Editing a minibinder against a YcfA family protein

The surface that this binder covered on its target, a YcfA family protein from Methanocorpusculaceae, had two parts: a helix with an exposed phenylalanine among alanines and glutamines, and neighboring loops rich in arginine, lysine and histidine. The 89-residue minibinder lay across both with its second and third helices.

Target sequence: MAVLKAETVKKAMKKKGFIVEAGRQKHPRYYFEDNGEIAAVKTHMSHNDQELTDFLQAQMAAQLHISKADFLEMISWKIEHEGIANIYREKGLL

Starting binder sequence: SRLIRRLKRTFDELVEHPTDFMKQGDAKDALLDLGDATPGISDDQVDDLWASMNRFQKDAMYDPDRAPAALARLRRANDAVIAVAEANQ

Co-folded model of the target and the binder:
């Protein structure tokens, strides 16, 4: 199982439509937004972590209501913003 | 204390469901909200409780012989945050 750089994950999440809650420098919260709607999902990161191990990847994927495979595909640019939004619409989270 | 009760409740859920990632997230949300509302809770206390939550879940999932010790540390960290919060209400 590959270890991911936290910065790579942060960049991908912002590119895919996740927003960071203001004022959370040390423990940022991430929400997903599409066309002004906020999905009923939330995850956290800590600036104290430089890398995401398998445990942290699984934790984030579960909190985002996607499979770990879909999480990794999001990070690797195989799923774009619209793909994530469609997943959430199919689950009733948007 | 609505925020204190929320942390107590989410902490109990985390302990009872140690491998549930959603319970972990709920407890972390409660911790961050309480910390933001309570200036007396230090960044170090938030970090310590946060790390203790991760350690307990990781041990419960992958090294259950270590989970009781991790839980004891988690309880001490949680009690410390609660004590500060109660002193400041």
């Amino acid at each position: 199982m590959a270890v991911l750089k936290a910065e790579t994950v942060k960049k991908a999440m912002k590119k895919k439509g996740f927003i960071v809650e203001a004022g959370r420098q040390k423990h940022p919260r991430y929400y997903f937004e599409d066309n002004g709607e906020i999905a009923a999902v939330k995850t956290h990161m800590s600036h104290n972590d430089q890398e995401l191990t398998d445990f942290l990847q699984a934790q984030m994927a579960a909190q985002l209501h996607i499979s770990k495979a879909d999480f990794l595909e999001m990070i690797s640019w195989k799923i774009e913003h619209e793909g994530i939004a469609n997943i959430y619409r199919e689950k009733g989270l948007l | 204390s609505r925020l204190i009760r929320r942390l107590k409740r989410t902490f109990d859920e985390l302990v009872e469901h140690p491998t549930d990632f959603m319970k972990q997230g709920d407890a972390k949300d409660a911790l961050l909200d309480l910390g933001d509302a309570t200036p007396g809770i230090s960044d170090d206390q938030v970090d310590d409780l946060w790390a203790s939550m991760n350690r307990f879940q990781k041990d419960a999932m992958y090294d259950p012989d270590r989970a009781p010790a991790a839980l004891a540390r988690l309880r001490r960290a949680n009690d410390a945050v609660i004590a500060v919060a109660e002193a400041n209400q």

Every structure and every effect on binding described here came from computation, not experiment.

At the start, binder F21 rested on the target helix, and several residues of binder helix 3 surrounded target F55. Binder L32 and W50 leaned on target H27, while binder D29, D33, D36 and D47 paired with positive charges in the loops. Each design was made from the running best, initially this starting binder, and compared with it.

Making Q24→L and W50→M in the binder left predicted binding about where it was. The leucine reached target F55 and Q59, while the methionine kept the tryptophan's contact with target H27 but lost H44. A gain may have offset a loss, though neither edit was tested alone. The starting binder remained the running best.

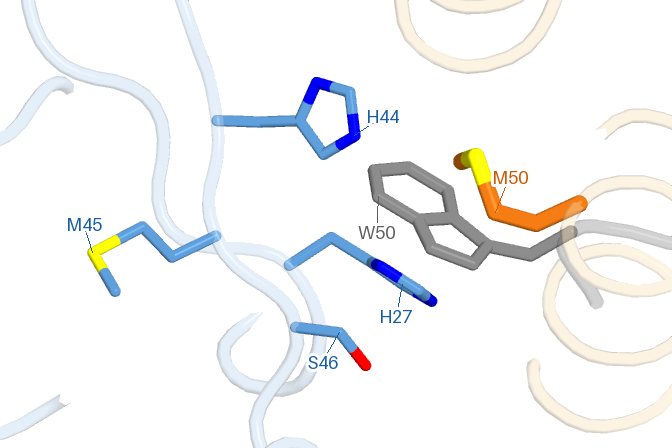
W50→M near target H27, H44 and S46, with the old side chain gray, the new one orange and target residues blue. Each close-up shows one of several predicted models, with close polar atoms joined by dashes; the description keeps to bonds found in a majority of the models.

Within the binder, F21→Q and L32→Q decreased predicted affinity. F21 had covered target F55, A58, Q59 and A62, and L32 had lain against target H27 and R29. The new design could not be placed reliably on the target, perhaps because polar amides replaced hydrophobic side chains over both parts of the site.

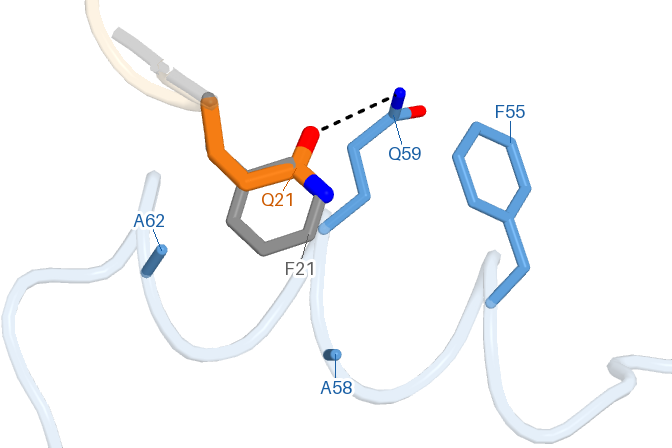
F21→Q beside target F55, A58, Q59 and A62.

The design with F21→S and Q24→G looked like a worse binder than the running best in the prediction. Serine touched only Q59 on the target helix, and glycine, like the glutamine before it, offered little contact. Farther along, binder D29 lost its salt bridges to target R29 and K42, suggesting that the smaller residues let helix 2 settle differently.

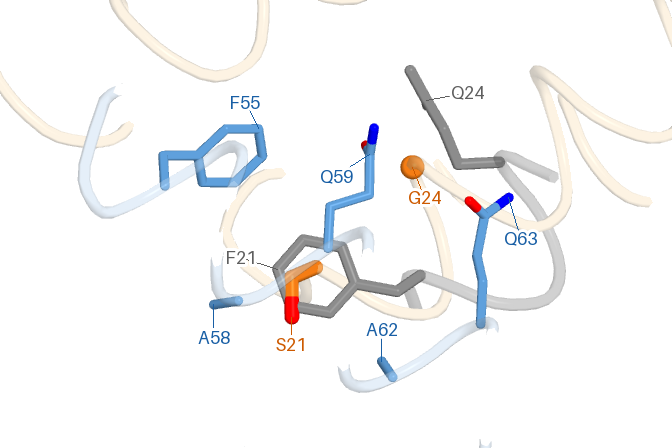
F21→S and Q24→G with target F55, A58, Q59, A62 and Q63.

With F21→S and K28→R, predicted binding fell steeply. The edits removed the aromatic ring and replaced a lysine that had hydrogen-bonded to target Q59. No dependable model of the complex emerged, so the arginine's role was unclear, but the result again fitted a need for a large hydrophobic group at binder position 21.

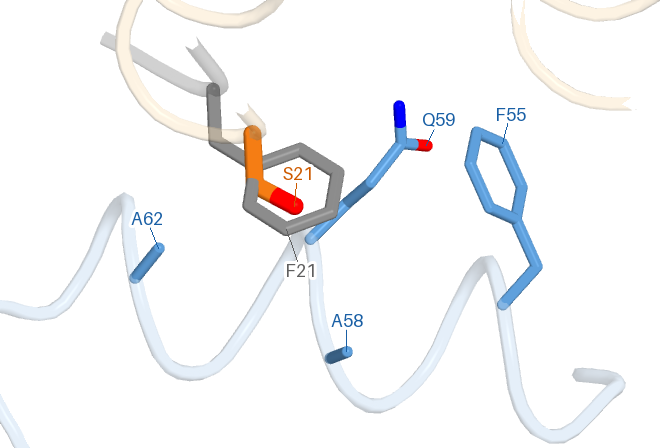
F21→S beside target F55, A58, Q59 and A62.

The G35→A edit increased the binder's predicted affinity. Neither residue made steady contact with the target. Elsewhere, the salt bridge to target K26 passed from binder D47 to D43, and binder Q57 lost its hydrogen bond to target Q59. These shifts did not explain the gain; alanine favors helices more than glycine does and may have steadied helix 2. This design became the running best.

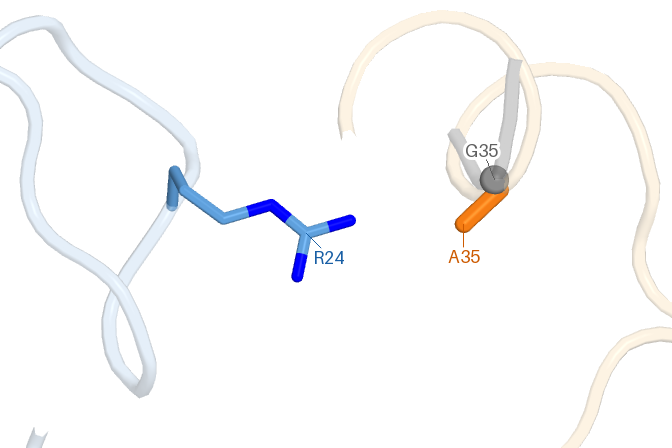
G35→A shown with target R24.

The Q57→Y design was predicted to be a far worse binder than the running best. Tyrosine lay against target F55, as glutamine had, but binder F21 lost its contact with target A62 and its backbone hydrogen bond to Q63, and binder M22 also left Q63. The bulkier ring may have pushed the binder out of position along the target helix.

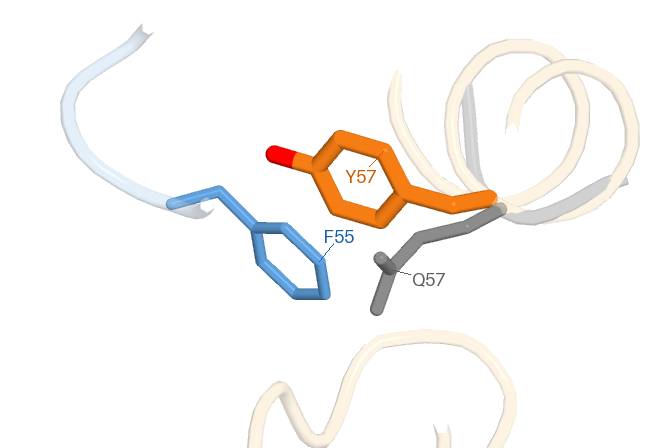
Q57→Y beside target F55, with the old binder laid onto the new pose.

When Q24→M and G25→L were made together, predicted binding went up. Methionine only grazed target Q59 and Q63, much as glutamine had. Leucine, however, reached target K42, H44 and Q63, spanning loop and helix where glycine had hardly made contact. Filling that space was the likelier source of the gain, although the edits were not separated here. Both were carried forward.

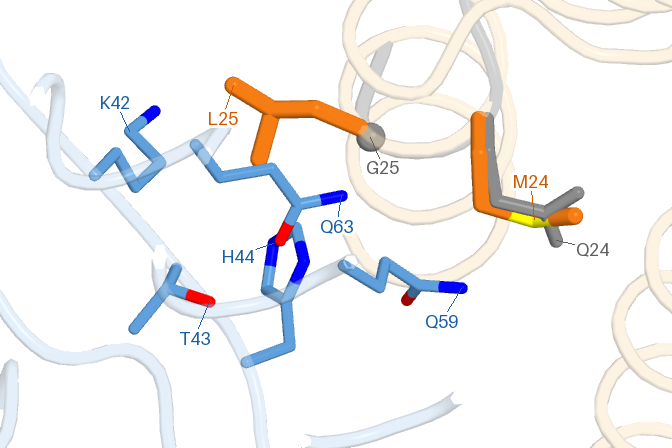
G25→L and Q24→M among target K42, T43, H44, Q59 and Q63.

Within the binder, D36→E and K58→E increased computed affinity. E36 kept a salt bridge to target R24 but gave up the one to R29, E58 still lay against target F55, and binder N54 gained a hydrogen bond to target Q59. A more negative binder may have suited this positively charged site, though neither edit could be credited alone. Both joined the running best.

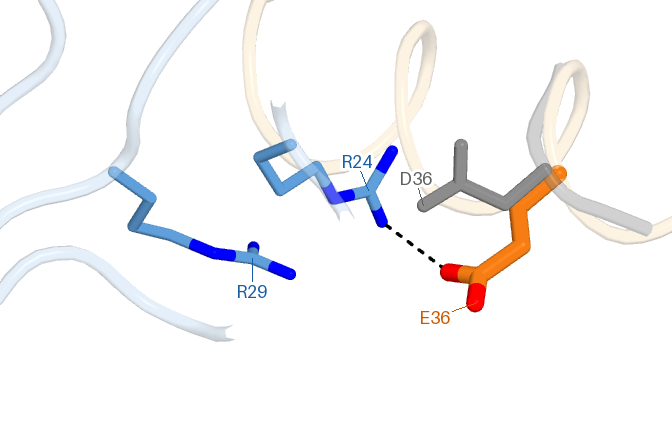
D36→E beside target R24 and R29.

The design with D29→Q and L32→F looked, by computation, like a far worse binder than the running best. D29 had formed salt bridges with target R29 and K42 and a hydrogen bond with H44, and neutral glutamine merely brushed them. Phenylalanine found contacts with target E21, Q25, R29 and H44, which apparently could not make up for the lost charge pairing.

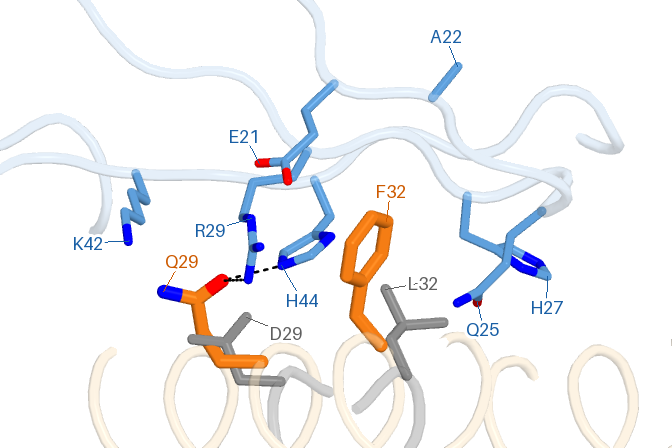
L32→F and D29→Q among target E21, Q25, H27, R29, K42 and H44.

With F21→Y and D33→E, predicted binding stayed roughly level. Tyrosine lost target F55 but still covered A58, Q59 and A62, suggesting that another aromatic ring could serve here. E33 gave up the aspartate's salt bridges to target R24 and R29, so those seemed less important than the ones made by binder D29. Neither edit was kept.

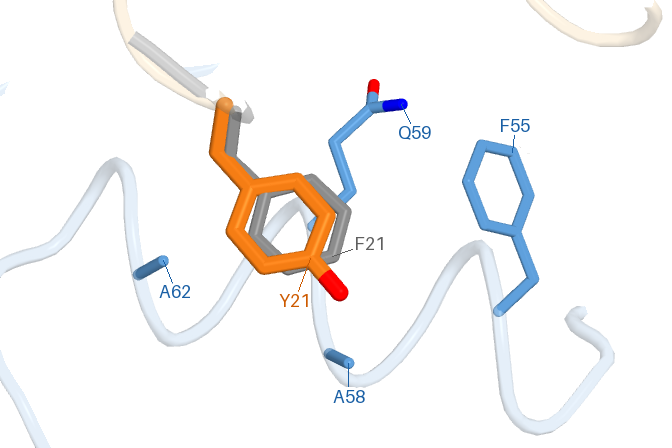
F21→Y beside target F55, A58, Q59 and A62.

The L25→S edit lowered the binder's expected affinity. Serine still touched target Q63 but no longer reached K42 or H44, and a new contact between binder M22 and target H65 did not compensate. As a lone edit, it supported the idea that leucine earned its place by filling the space between the target's loop and helix.

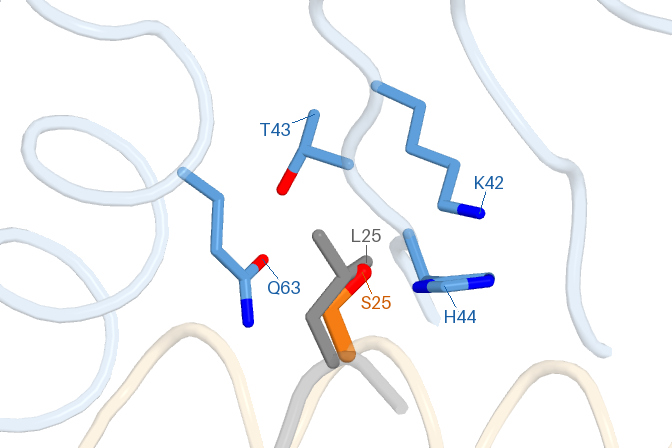
L25→S among target K42, T43, H44 and Q63.

The L25→I design was modelled as a far worse binder than the running best. Isoleucine touched target K42, H44 and Q63 just as leucine had, so the contacts did not explain the drop. Isoleucine branches closer to the backbone, and that shape may have fitted the binder helix or this space poorly despite its equal size.

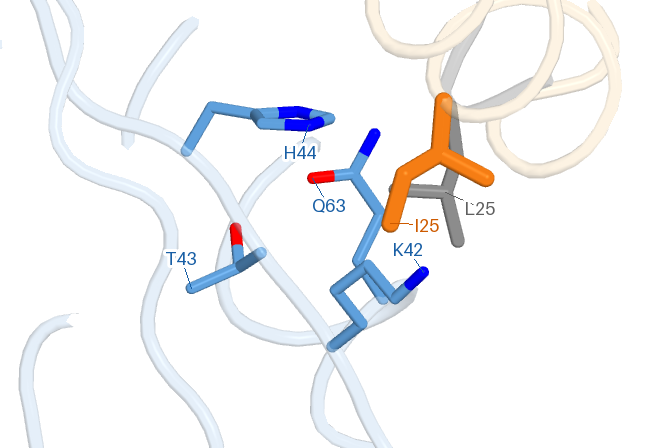
L25→I among target K42, T43, H44 and Q63.

Making D33→Y and D47→H sent predicted binding down. Tyrosine hydrogen-bonded to target R29 in place of salt bridges to R24 and R29. Histidine kept a hydrogen bond to target N48 but lost the one to H27 and the salt bridge to K26. Removing negative charges opposite the basic loops probably cost more than the rings returned.

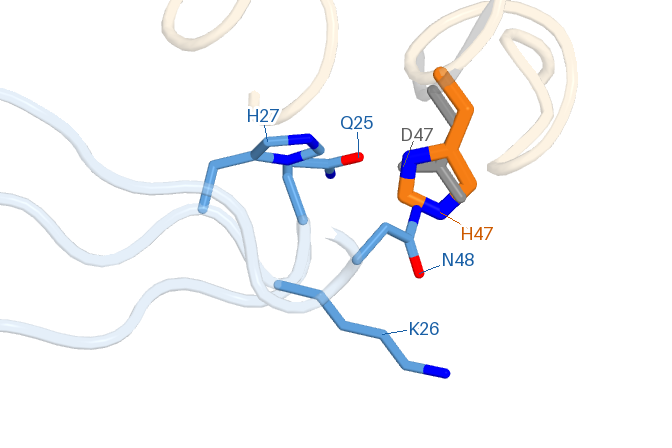
D47→H near target Q25, K26, H27 and N48.

Within the binder, L25→S and N54→D reduced predicted affinity. Serine again lost target K42 and H44. Aspartate preserved the asparagine's contacts with target F55 and Q59 but brought a negative charge near target D49. Repulsion was possible, yet the serine alone had already produced a comparable outcome.

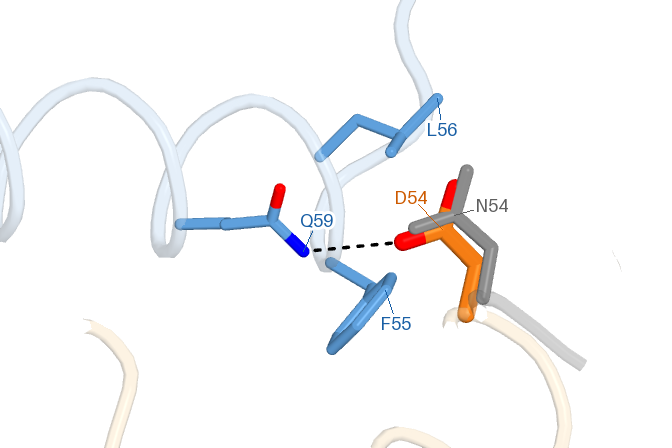
N54→D beside target F55, L56 and Q59.

In the prediction, the L32→F design looked neither better nor worse than the running best. The ring traded leucine's contacts with target R24 and H27 for Q25, P28, R29 and H44, so a wider footprint brought no clear benefit, and the edit was not kept. Its neutrality pointed to D29→Q as the likely cause of the earlier steep drop.

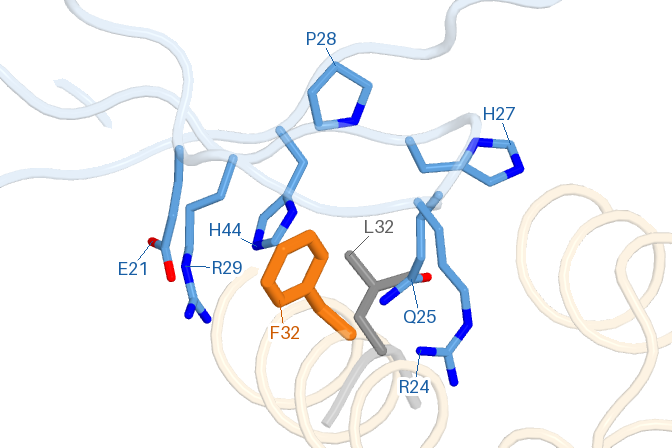
L32→F among target R24, Q25, H27, P28, R29 and H44.

When L25→V and D47→I were made, predicted binding dropped sharply. Valine, shorter than leucine and branched near the backbone, reached only target Q63. Isoleucine rested on target H27 but could not reproduce the aspartate's salt bridge to K26 or its hydrogen bonds. Binder F21 and M22 also lost their hold on target Q63. Either edit could have contributed.

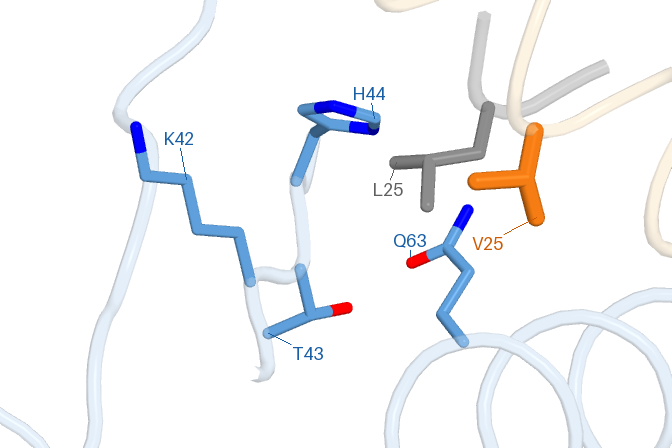
L25→V among target K42, T43, H44 and Q63.

The edits W50→L and Q57→S decreased the binder's computed affinity. Tryptophan had spread across target H27, H44 and S46, whereas leucine reached only H27. Serine stayed in touch with target F55. Loss of the broad ring was a plausible cause but an uncertain one, since methionine had been tolerated there alongside Q24→L.

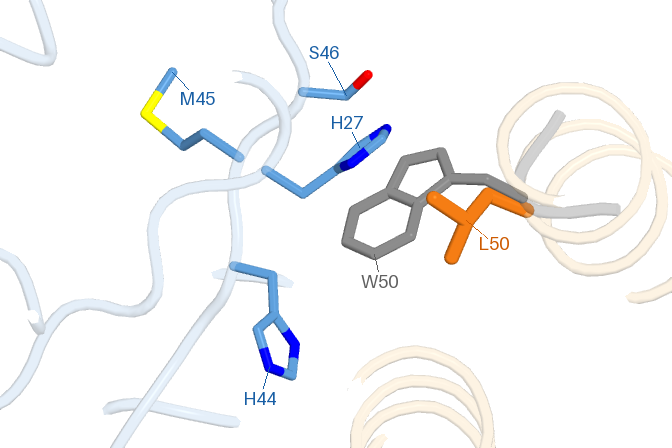
W50→L near target H27, H44, M45 and S46.

The design with L25→T and N54→T was predicted to bind far worse than the running best. T25 hydrogen-bonded to target Q63 but lost K42 and H44, while T54 kept target F55 and lost the hydrogen bond to Q59. Threonine branches like isoleucine and valine, which fitted the pattern at binder position 25, though the second edit may have shared the blame.

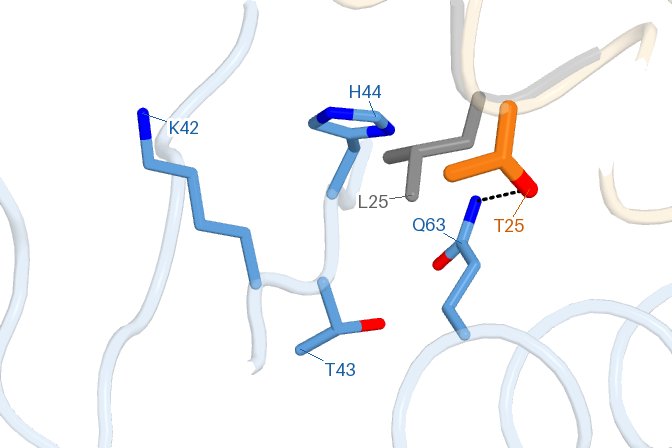
L25→T among target K42, T43, H44 and Q63.

With L25→Q and L32→E, predicted binding went down. Glutamine hydrogen-bonded to the backbone of target K42 and touched Q63 but lost H44. Glutamate hydrogen-bonded to target H27 and lost the leucine's contact with R24. Polar groups must shed water to form such bonds, which may have made them poor replacements for hydrophobic contact.

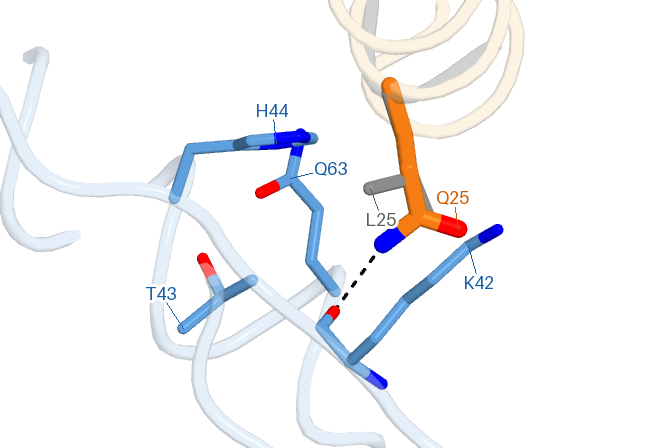
L25→Q among target K42, T43, H44 and Q63.

The best design overall carried Q24→M, G25→L, G35→A, D36→E and K58→E. It was predicted to bind far better than the starting binder, and its interface was modelled with confidence.

Final binder sequence: SRLIRRLKRTFDELVEHPTDFMKMLDAKDALLDLAEATPGISDDQVDDLWASMNRFQEDAMYDPDRAPAALARLRRANDAVIAVAEANQ

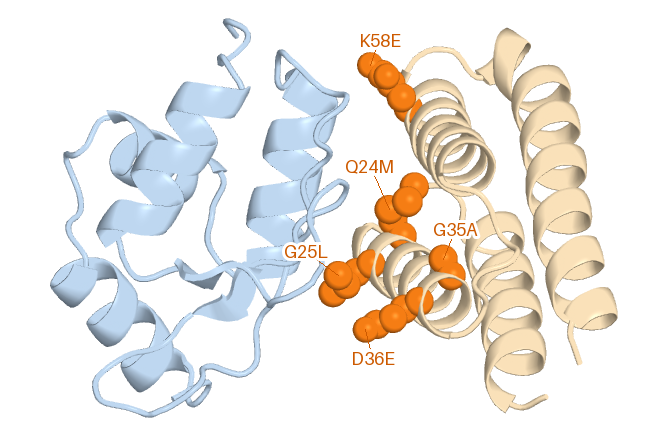
The final complex, with the target pale blue, the binder pale orange and side chains that differ from the start as orange spheres.

Against the target helix, the predictions favored an aromatic ring at binder position 21, with binder N54, Q57, E58, M61 and Y62 gathered around target F55. At binder position 25 they favored leucine, spanning target K42, H44 and Q63. Against the basic loops they favored acidic side chains, most clearly binder D29 opposite target R29 and K42, and probably binder D47 opposite target K26. Leucine or phenylalanine served at binder position 32, tryptophan gave the broadest coverage at 50, and alanine was preferred to glycine at 35 without steadily touching the target.

The predictions argued against small or polar residues at binder positions 21 and 25, side chains branched near the backbone at 25, tyrosine at 57, and loss of the negative charge at 29 or 47, although several of these lessons rested on paired edits. Overall, they favored a binder with well-fitted hydrophobic side chains on and beside the target helix and negative charges facing the loops.